# Binder substitutions against mitochondrial small ribosomal subunit protein bS16m

Target, bS16m: MLRIRLSRIGKKKKPSYRIVVAEAKAPRDGSYIEWIGTYDPMQNPPAININLDRAQYWLGHGAQPSDPVKRIIEKGNGLAAVGASAAGEDSAAAEEPSEESEA

Starting binder: QFFYILDLLDEGYDVPTPIKQEVNFAAPDGTPRTEEALIFRDGDRLRARISASKFAGAETEEDRRSLAEHAIILLEIALEEQQQ

Predicted starting complex, target first:
Amino acid sequence: MLRIRLSRIGKKKKPSYRIVVAEAKAPRDGSYIEWIGTYDPMQNPPAININLDRAQYWLGHGAQPSDPVKRIIEKGNGLAAVGASAAGEDSAAAEEPSEESEA
Amino acid sequence: QFFYILDLLDEGYDVPTPIKQEVNFAAPDGTPRTEEALIFRDGDRLRARISASKFAGAETEEDRRSLAEHAIILLEIALEEQQQ
């Protein structure tokens, strides 16, 4: 089974990632089939560089994206992400983000 | 102080009690920043709470939302690292 996932290349306090297609059983930070992009949260703004044509190719061939890769692909396509809301100090409980994912 | 509540994707992660998780990123002024988030279950939802101070200097709602999206990405990475 192929996955599209993040491979850590940074340090614990300075994370940086490659976006890779790899065998599901391969070590997360080990060998990969193709390097299709990078994610650098230590840039300002955080940097996403992804080859969307290669991402779509592998998705169309059954590769399963990990959750953070799903988000990165959405941002790289220019889609607005949902699921964030501001809350007051006492709010450990949910604010209900009611947002339009299909707009 | 304000917090953001973030909705995380849930691939069946085992979160029976809240988890403290560090998130490392650059502040808008370029300095490294470590923020602590709390990952927790809220009914059927997997959520996280993070201090709004991570978003200091974000001047528009779009910028704040974008930074929140990146916080979500980092938290989902951390969950995968913990639970493989």
């Amino acid at each position: 089974m192929l996955r599209i996932r993040l491979s850590r290349i940074g340090k614990k306090k300075k994370p940086s990632y490659r976006i890779v297609v790899a065998e599901a059983k391969a070590p997360r930070d080990g060998s990969y089939i193709e390097w299709i992009g990078t994610y650098d949260p230590m840039q300002n703004p955080p940097a996403i560089n992804i080859n969307l044509d290669r991402a779509q190719y592998w998705l169309g061939h059954g590769a399963q994206p990990s959750d953070p890769v799903k988000r990165i692909i959405e941002k790289g396509n220019g889609l607005a992400a949902v699921g964030a809301s501001a809350a007051g100090e006492d709010s450990a409980a949910a604010e209900e983000p009611s947002e339009e994912s299909e707009a | 102080q304000f917090f953001y509540i973030l909705d995380l994707l849930d691939e069946g992660y085992d979160v029976p009690t809240p988890i403290k998780q560090e998130v490392n990123f650059a502040a808008p002024d370029g300095t490294p920043r470590t923020e602590e988030a709390l990952i927790f279950r809220d009914g059927d939802r997997l959520r996280a709470r993070i201090s709004a101070s991570k978003f200091a200097g974000a001047e528009t709602e779009e910028d704040r939302r974008s930074l929140a999206e990146h916080a979500i990405i980092l938290l989902e990475i951390a969950l995968e690292e913990q639970q493989q």

All structures here, and every gain, loss or lack of change in binding, are computed rather than measured.

## 1. p.Phe40Glu and p.Glu80Leu

Together, p.Phe40Glu and p.Glu80Leu are predicted to be neutral, so the starting binder remains the parent sequence. Binder position 40, in the third strand, makes no lasting target contact either way. On the binder's helix, Glu80 hydrogen-bonds to target Ser66 and the Asp67 backbone. Leucine gives up those bonds, but still rests against Pro68 and gains a backbone hydrogen bond to Arg28, which may compensate.

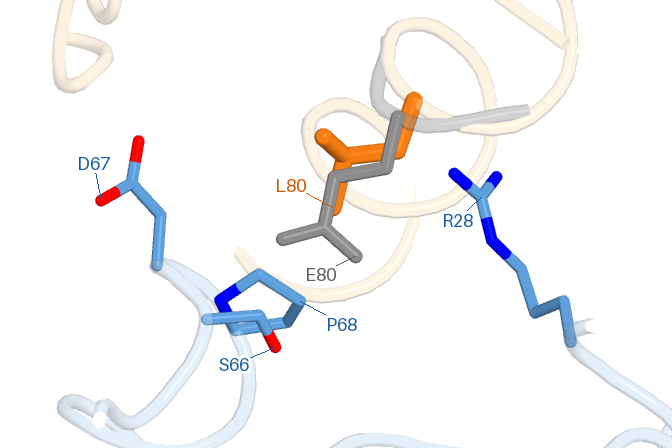
Binder p.Glu80Leu beside target Arg28, Ser66, Asp67 and Pro68, with the old side chain gray, the new one orange and target residues blue. In every panel, a dashed line is a polar contact in that particular model; the text follows the consensus of the predictions, so the two can differ.

## 2. p.Pro28Leu and p.Glu81Lys

With p.Pro28Leu and p.Glu81Lys, computed binding goes down sharply, and the pair is dropped. In the parent sequence, the backbone of loop residue Pro28 hydrogen-bonds to target Asn44, while helical Glu81 forms a salt bridge with target Arg8. The variant cannot be placed reliably. Lysine facing arginine would turn attraction into repulsion, though losing proline's rigidity could also matter.

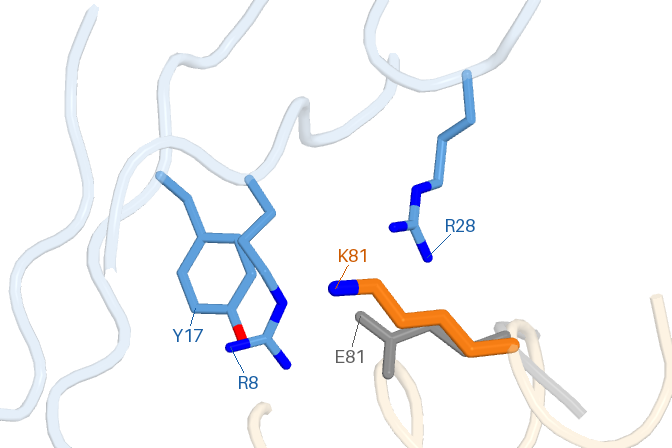
Binder p.Glu81Lys laid onto the earlier pose, near target Arg8, Tyr17 and Arg28.

## 3. p.Ala26Ile and p.Phe40Tyr

Combining p.Ala26Ile with p.Phe40Tyr leaves computed binding about the same, and neither is kept. In the binder's second strand, Ala26 lies against target Met42, and the larger isoleucine reaches Asn44 too. However, the pose shifts and binder Ala27 loses its backbone hydrogen bond to Asn44, perhaps cancelling the extra packing. Position 40 again stays clear of the target.

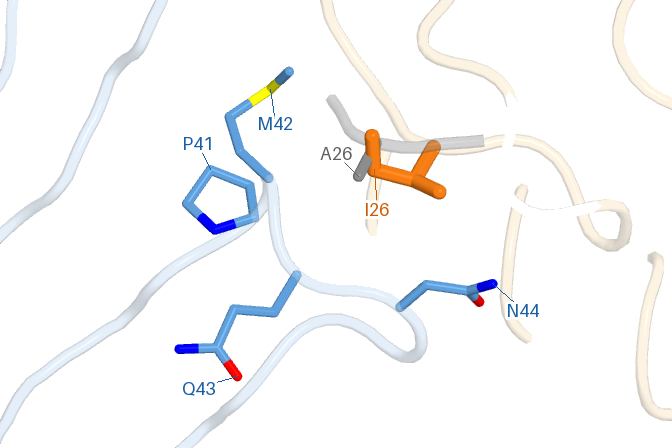
Binder p.Ala26Ile with target Pro41, Met42, Gln43 and Asn44.

## 4. p.Phe2Asn and p.His70Asp

The variant carrying p.Phe2Asn and p.His70Asp comes out far behind in the prediction and is set aside. Binder Phe2, near the N-terminus, has no regular target contact. His70, on the helix, hydrogen-bonds to target Tyr39 and nestles among that ring, Pro46, Ile48 and Lys75. No dependable pose emerges for the variant, plausibly because aspartate is too short to fill this site and costly to bury.

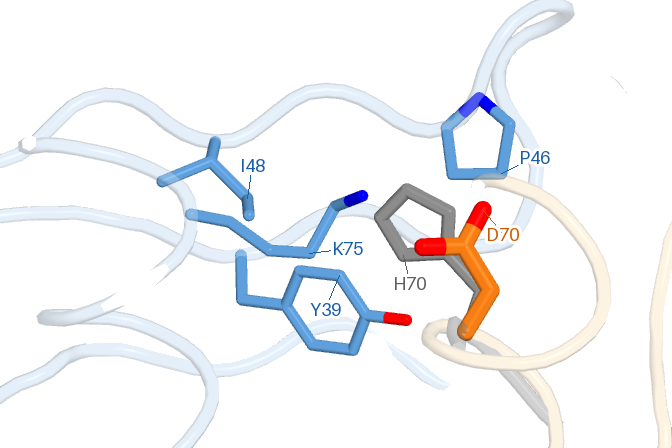
Binder p.His70Asp superimposed on the earlier pose, among target Tyr39, Pro46, Ile48 and Lys75.

## 5. p.Asn24Leu and p.Ile77Asn

The modelled interaction gets much weaker with p.Asn24Leu and p.Ile77Asn, so the parent sequence stands. Binder Asn24, in the second strand, only grazes target Pro41 and Met42, whereas helical Ile77 sits in a hydrophobic patch of target Leu6, Tyr17, Tyr39 and Pro68. The variant's placement is uncertain. An amide would lose its bonds to water in that patch with little in return, making position 77 the likelier cause.

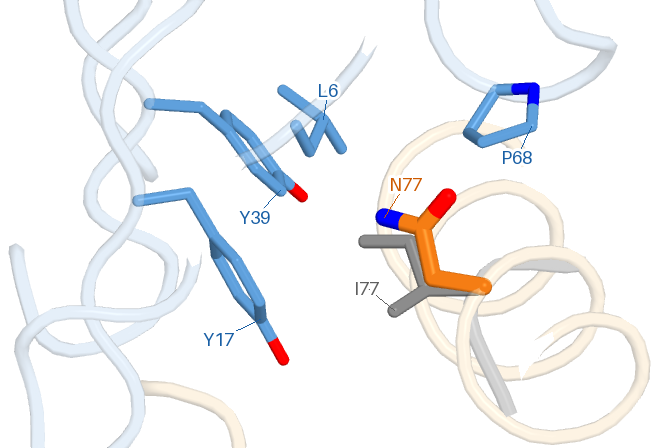
Binder p.Ile77Asn laid onto the earlier pose, facing target Leu6, Tyr17, Tyr39 and Pro68.

## 6. p.Leu9Gln and p.Ile73Tyr

The pairing of p.Leu9Gln and p.Ile73Tyr is predicted to be strongly deleterious and is not retained. In the binder's first strand, Leu9 leans on target Asp67 and Lys70, while helical Ile73 fits between target Tyr39, Arg71 and Ile72. The variant has no trustworthy pose. A bulky tyrosine may prevent the helix from seating, although the glutamine's contribution cannot be separated.

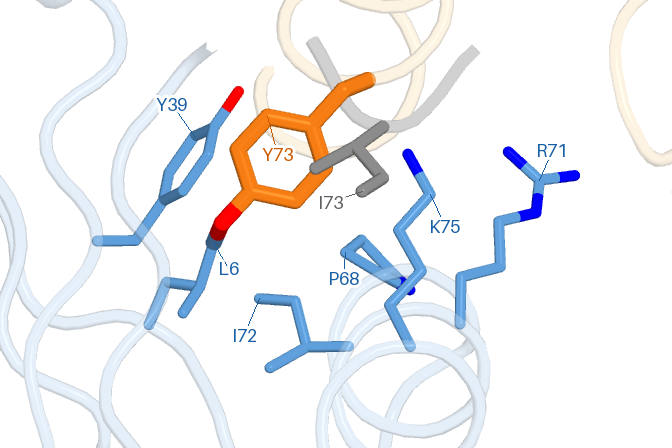
Binder p.Ile73Tyr amid target Leu6, Tyr39, Pro68, Arg71, Ile72 and Lys75.

## 7. p.Phe3Trp and p.Ile77Gln

Introducing p.Phe3Trp and p.Ile77Gln sends computed binding far down, and both are discarded. Binder Phe3, in the first strand, has no persistent target contact, and the variant finds no convincing pose. Glutamine is longer than asparagine but still brings an amide to the target's Leu6 and Tyr17 patch. The similar outcomes, with different partner substitutions, suggest that position 77 needs a nonpolar side chain.

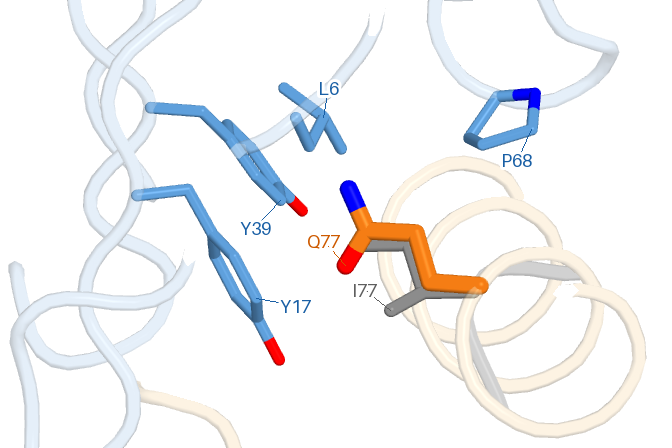
Binder p.Ile77Gln placed on the earlier pose, with target Leu6, Tyr17, Tyr39 and Pro68.

## 8. p.Asp42Asn and p.Leu74Met

For p.Asp42Asn with p.Leu74Met, the modelled interaction hardly changes, and the parent sequence is kept. Helical Leu74 contacts target Pro41; the flexible methionine preserves this and extends to Tyr17. Binder position 42, in the third strand, goes from no steady contact to brushing target Glu99, and binder Phe2 and Ile72 meet target Gly88 and Gly83. The target's C-terminal tail is probably mobile, so contacts there may be worth little.

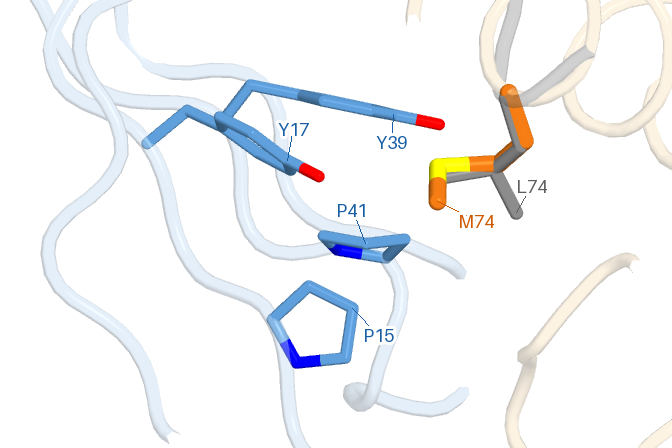
Binder p.Leu74Met near target Pro15, Tyr17, Tyr39 and Pro41.

## 9. p.Leu9Gly and p.Glu80Asp

The pairing of p.Leu9Gly and p.Glu80Asp is predicted to be beneficial and becomes the parent sequence. Glycine gives up Leu9's packing against target Asp67 and Lys70, only skimming Asp67 and Arg71. The shorter Asp80 loses the hydrogen bonds to target Ser66 and Asp67 and stays lightly against Pro68. As the pose shifts, binder Glu11 gains a hydrogen bond to the Asp67 backbone, Tyr13 loses its bond to Asp67, and Glu76 approaches that like charge. Smaller side chains may let the binder settle differently, but these contacts do not clearly explain the gain.

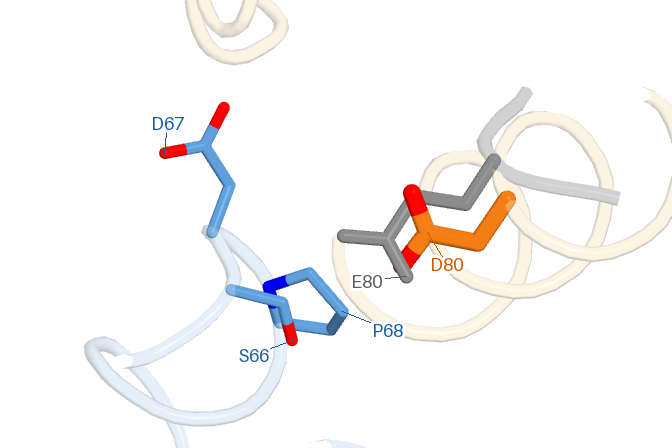
Binder p.Glu80Asp beside target Ser66, Asp67 and Pro68.

## 10. p.Glu11Ser and p.Lys54Phe

With p.Glu11Ser and p.Lys54Phe, both in binder loops, computed binding goes up, giving a new parent sequence. Glu11 forms a salt bridge with target Arg3 and hydrogen bonds with Asp67, but also sits near that aspartate's negative charge. Serine makes only slight contact with Asp67, and relief of repulsion may outweigh the lost bonds. Position 54 stays off the interface, though an indirect effect is possible.

The pose moves as well. Binder Leu8 gains a backbone hydrogen bond to target Arg71, Tyr13 settles on Asp67 and Asn24 on Lys13, while binder Asp10 and Pro28 lose backbone bonds to Asp67 and Asn44.

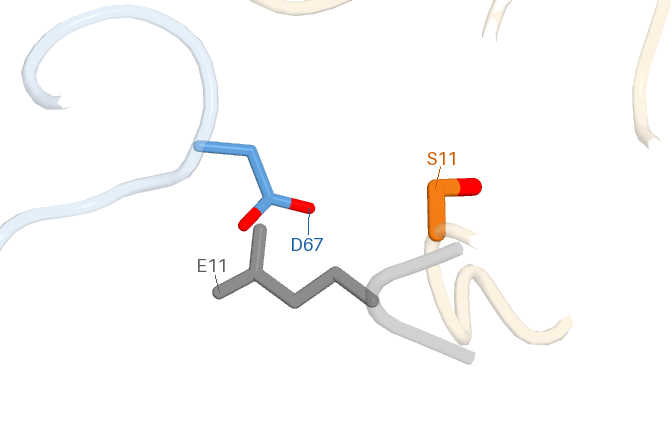
Binder p.Glu11Ser beside target Asp67, with the old binder laid onto the new pose.

## 11. p.Ile5Leu and p.Glu76Trp

Adding p.Ile5Leu and p.Glu76Trp makes the modelled interaction much weaker, and neither carries forward. First-strand position 5 loses only a faint contact with target Glu99. On the helix, tryptophan keeps Glu76's packing against target Asp67, Pro68 and Arg71 but cannot form its salt bridge with Arg71. The pose shifts, and the backbone bond to target Asn44 passes from binder Ala26 to Pro28. The salt bridge seems worth more than escaping Asp67's nearby charge.

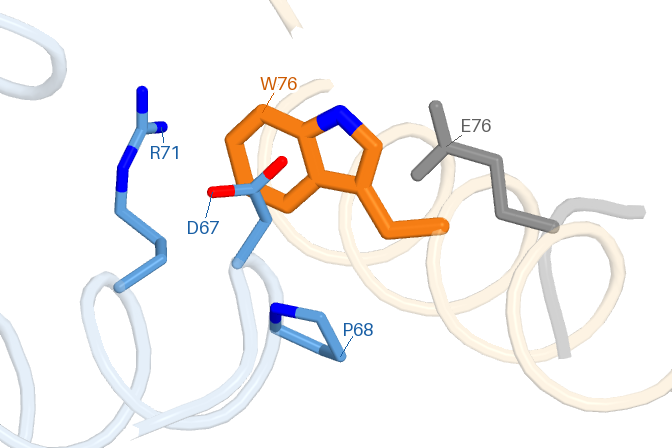
Binder p.Glu76Trp against target Asp67, Pro68 and Arg71.

## 12. p.Phe25Trp and p.Glu81Gly

The variant with p.Phe25Trp and p.Glu81Gly comes out far behind in the prediction and is dropped. Either aromatic at second-strand position 25 merely brushes target Pro41 and Met42. Gly81, however, loses the salt bridge to target Arg8 and most contact with Arg28, and glycine tends to loosen helices. In the shifted pose, binder Asn24 and Ala26 lose hydrogen bonds to target Lys12, Pro41 and Asn44, although Pro28 regains one to Asn44. Alongside the lysine variant, this suggests that the acid at 81 matters.

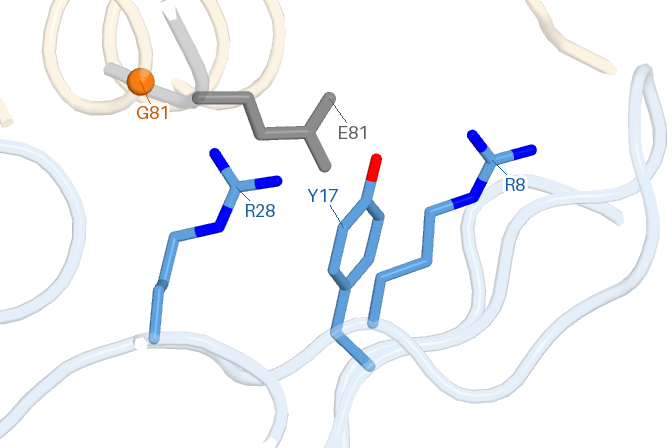
Binder p.Glu81Gly near target Arg8, Tyr17 and Arg28.

## 13. p.Arg47Lys and p.Ile72Met

The modelled interaction gets stronger with p.Arg47Lys and p.Ile72Met, and both enter the parent sequence. Binder position 47, in the fourth strand, has no steady target contact before or after. On the helix, methionine lies along target Arg71 as isoleucine does. The pose adjusts, restoring binder Ala27's backbone bond to target Asn44 and parting Asn24 from Lys13. These small changes leave the gain largely unexplained.

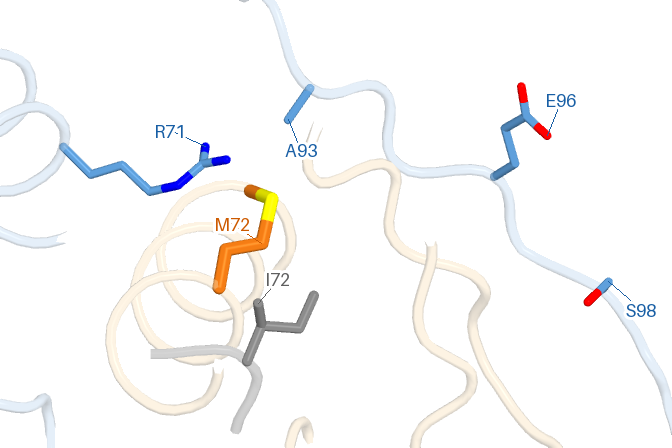
Binder p.Ile72Met with target Arg71, Ala93, Glu96 and Ser98.

## 14. p.Ser66Trp and p.Leu74Ile

Together, the helix substitutions p.Ser66Trp and p.Leu74Ile are predicted to be highly deleterious, so the parent sequence stays. Binder Ser66 hydrogen-bonds to target Lys75; tryptophan instead packs against Ile48 and Leu79. Ile74 retains target Pro41 but loses the Tyr39 contact that leucine makes in this parent. Binder Glu69 gains a salt bridge to Arg71, yet Ala26 and Pro32 lose their holds on target Pro41 and Met42. Added bulk or the altered branching may be pushing the binder out of position.

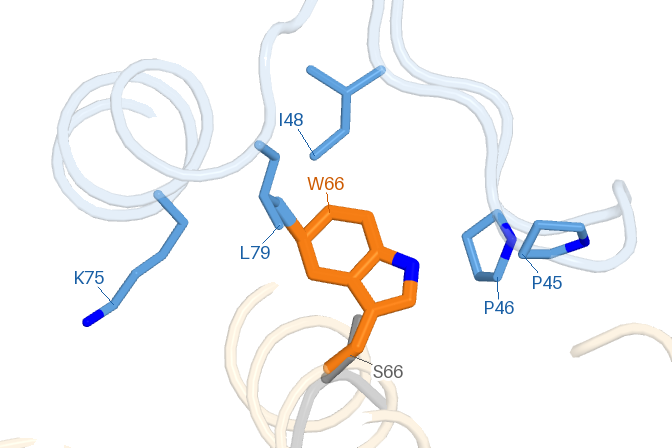
Binder p.Ser66Trp among target Pro45, Pro46, Ile48, Lys75 and Leu79.

## 15. p.Arg65Lys and p.Glu69His

Computed binding goes down steeply with p.Arg65Lys and p.Glu69His, both on the helix, and they are not kept. Binder position 65 trades a backbone hydrogen bond to target Glu95 for packing on Ser85. His69 touches target Arg71 and Lys75 but lacks the glutamate's salt bridge to Lys75, probably the larger loss on this basic surface. The backbone bond to target Asn44 again moves from binder Ala26 to Pro28.

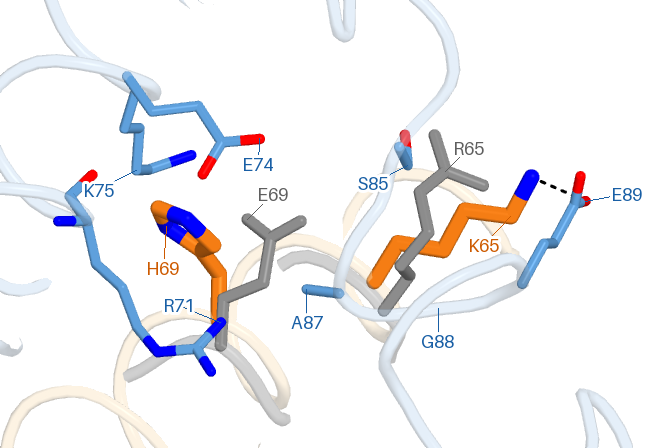
Binder p.Glu69His and p.Arg65Lys with target Arg71, Glu74, Lys75, Ser85 and nearby residues.

## 16. p.Arg64Tyr and p.Met72Ile

The variant with the helix substitutions p.Arg64Tyr and p.Met72Ile comes out ahead in the prediction and becomes the parent sequence. Binder position 64 loses a marginal contact with target Glu95, and the restored Ile72 still lies against target Arg71. Binder Ala26 and Ala27 lose backbone bonds to target Pro41 and Asn44, so the contacts do not explain the gain. With isoleucine back, the net improvement since variant 10 points to Lys47, Tyr64 or both, presumably acting indirectly.

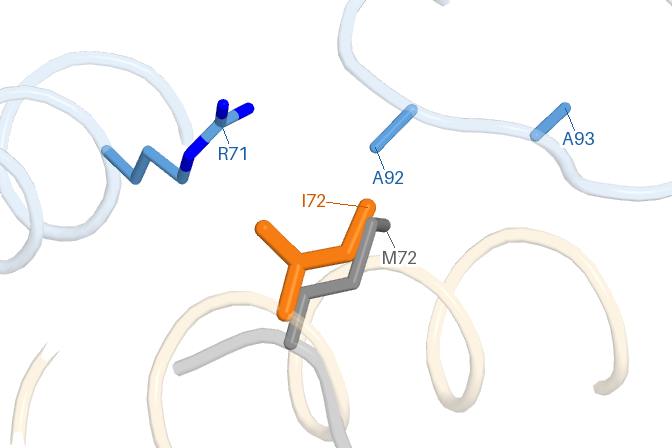
Binder p.Met72Ile beside target Arg71, Ala92 and Ala93.

## The final design and what bS16m favors

Variant 16 is the best design overall, far ahead of the start in predicted binding and with a confidently modelled interface. It carries p.Leu9Gly, p.Glu11Ser, p.Arg47Lys, p.Lys54Phe, p.Arg64Tyr and p.Glu80Asp.

Final binder: QFFYILDLGDSGYDVPTPIKQEVNFAAPDGTPRTEEALIFRDGDRLKARISASFFAGAETEEDYRSLAEHAIILLEIALDEQQQ

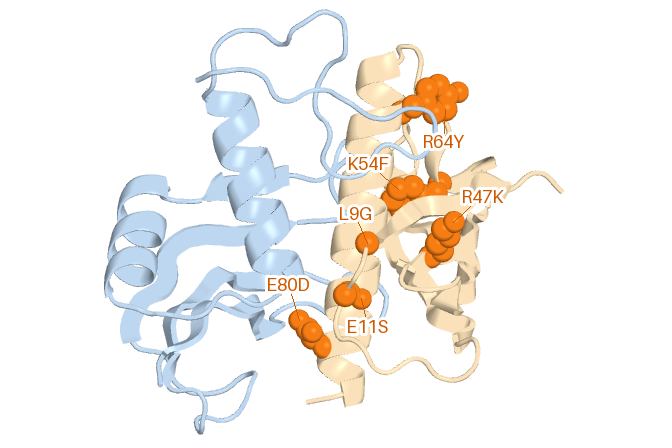
The final complex, with the target pale blue, the binder pale orange and side chains that differ from the start as orange spheres.

Because substitutions come in pairs, preferences at single positions are inferences. The predictions favor a binder helix with a nonpolar center: Ile73 and Ile77 over target Tyr39 and its neighbors, leucine or methionine at 74 against Pro41, and His70 hydrogen-bonded to Tyr39. Around it, they favor binder Glu69, Glu76 and Glu81 paired with target Lys75, Arg71 and Arg8, and a small polar residue at 66 for Lys75.

Binder Ala26 and Pro32 add packing on target Met42, and small, uncharged residues at 9 and 11 appear to suit the surface around Asp67. Positions 40, 72 and 80 tolerate some variety. The predictions argue against amides at 77, aspartate at 70, bulky aromatics at 66, 73 or 76, and removing or reversing the charge of any salt-bridging glutamate on the helix.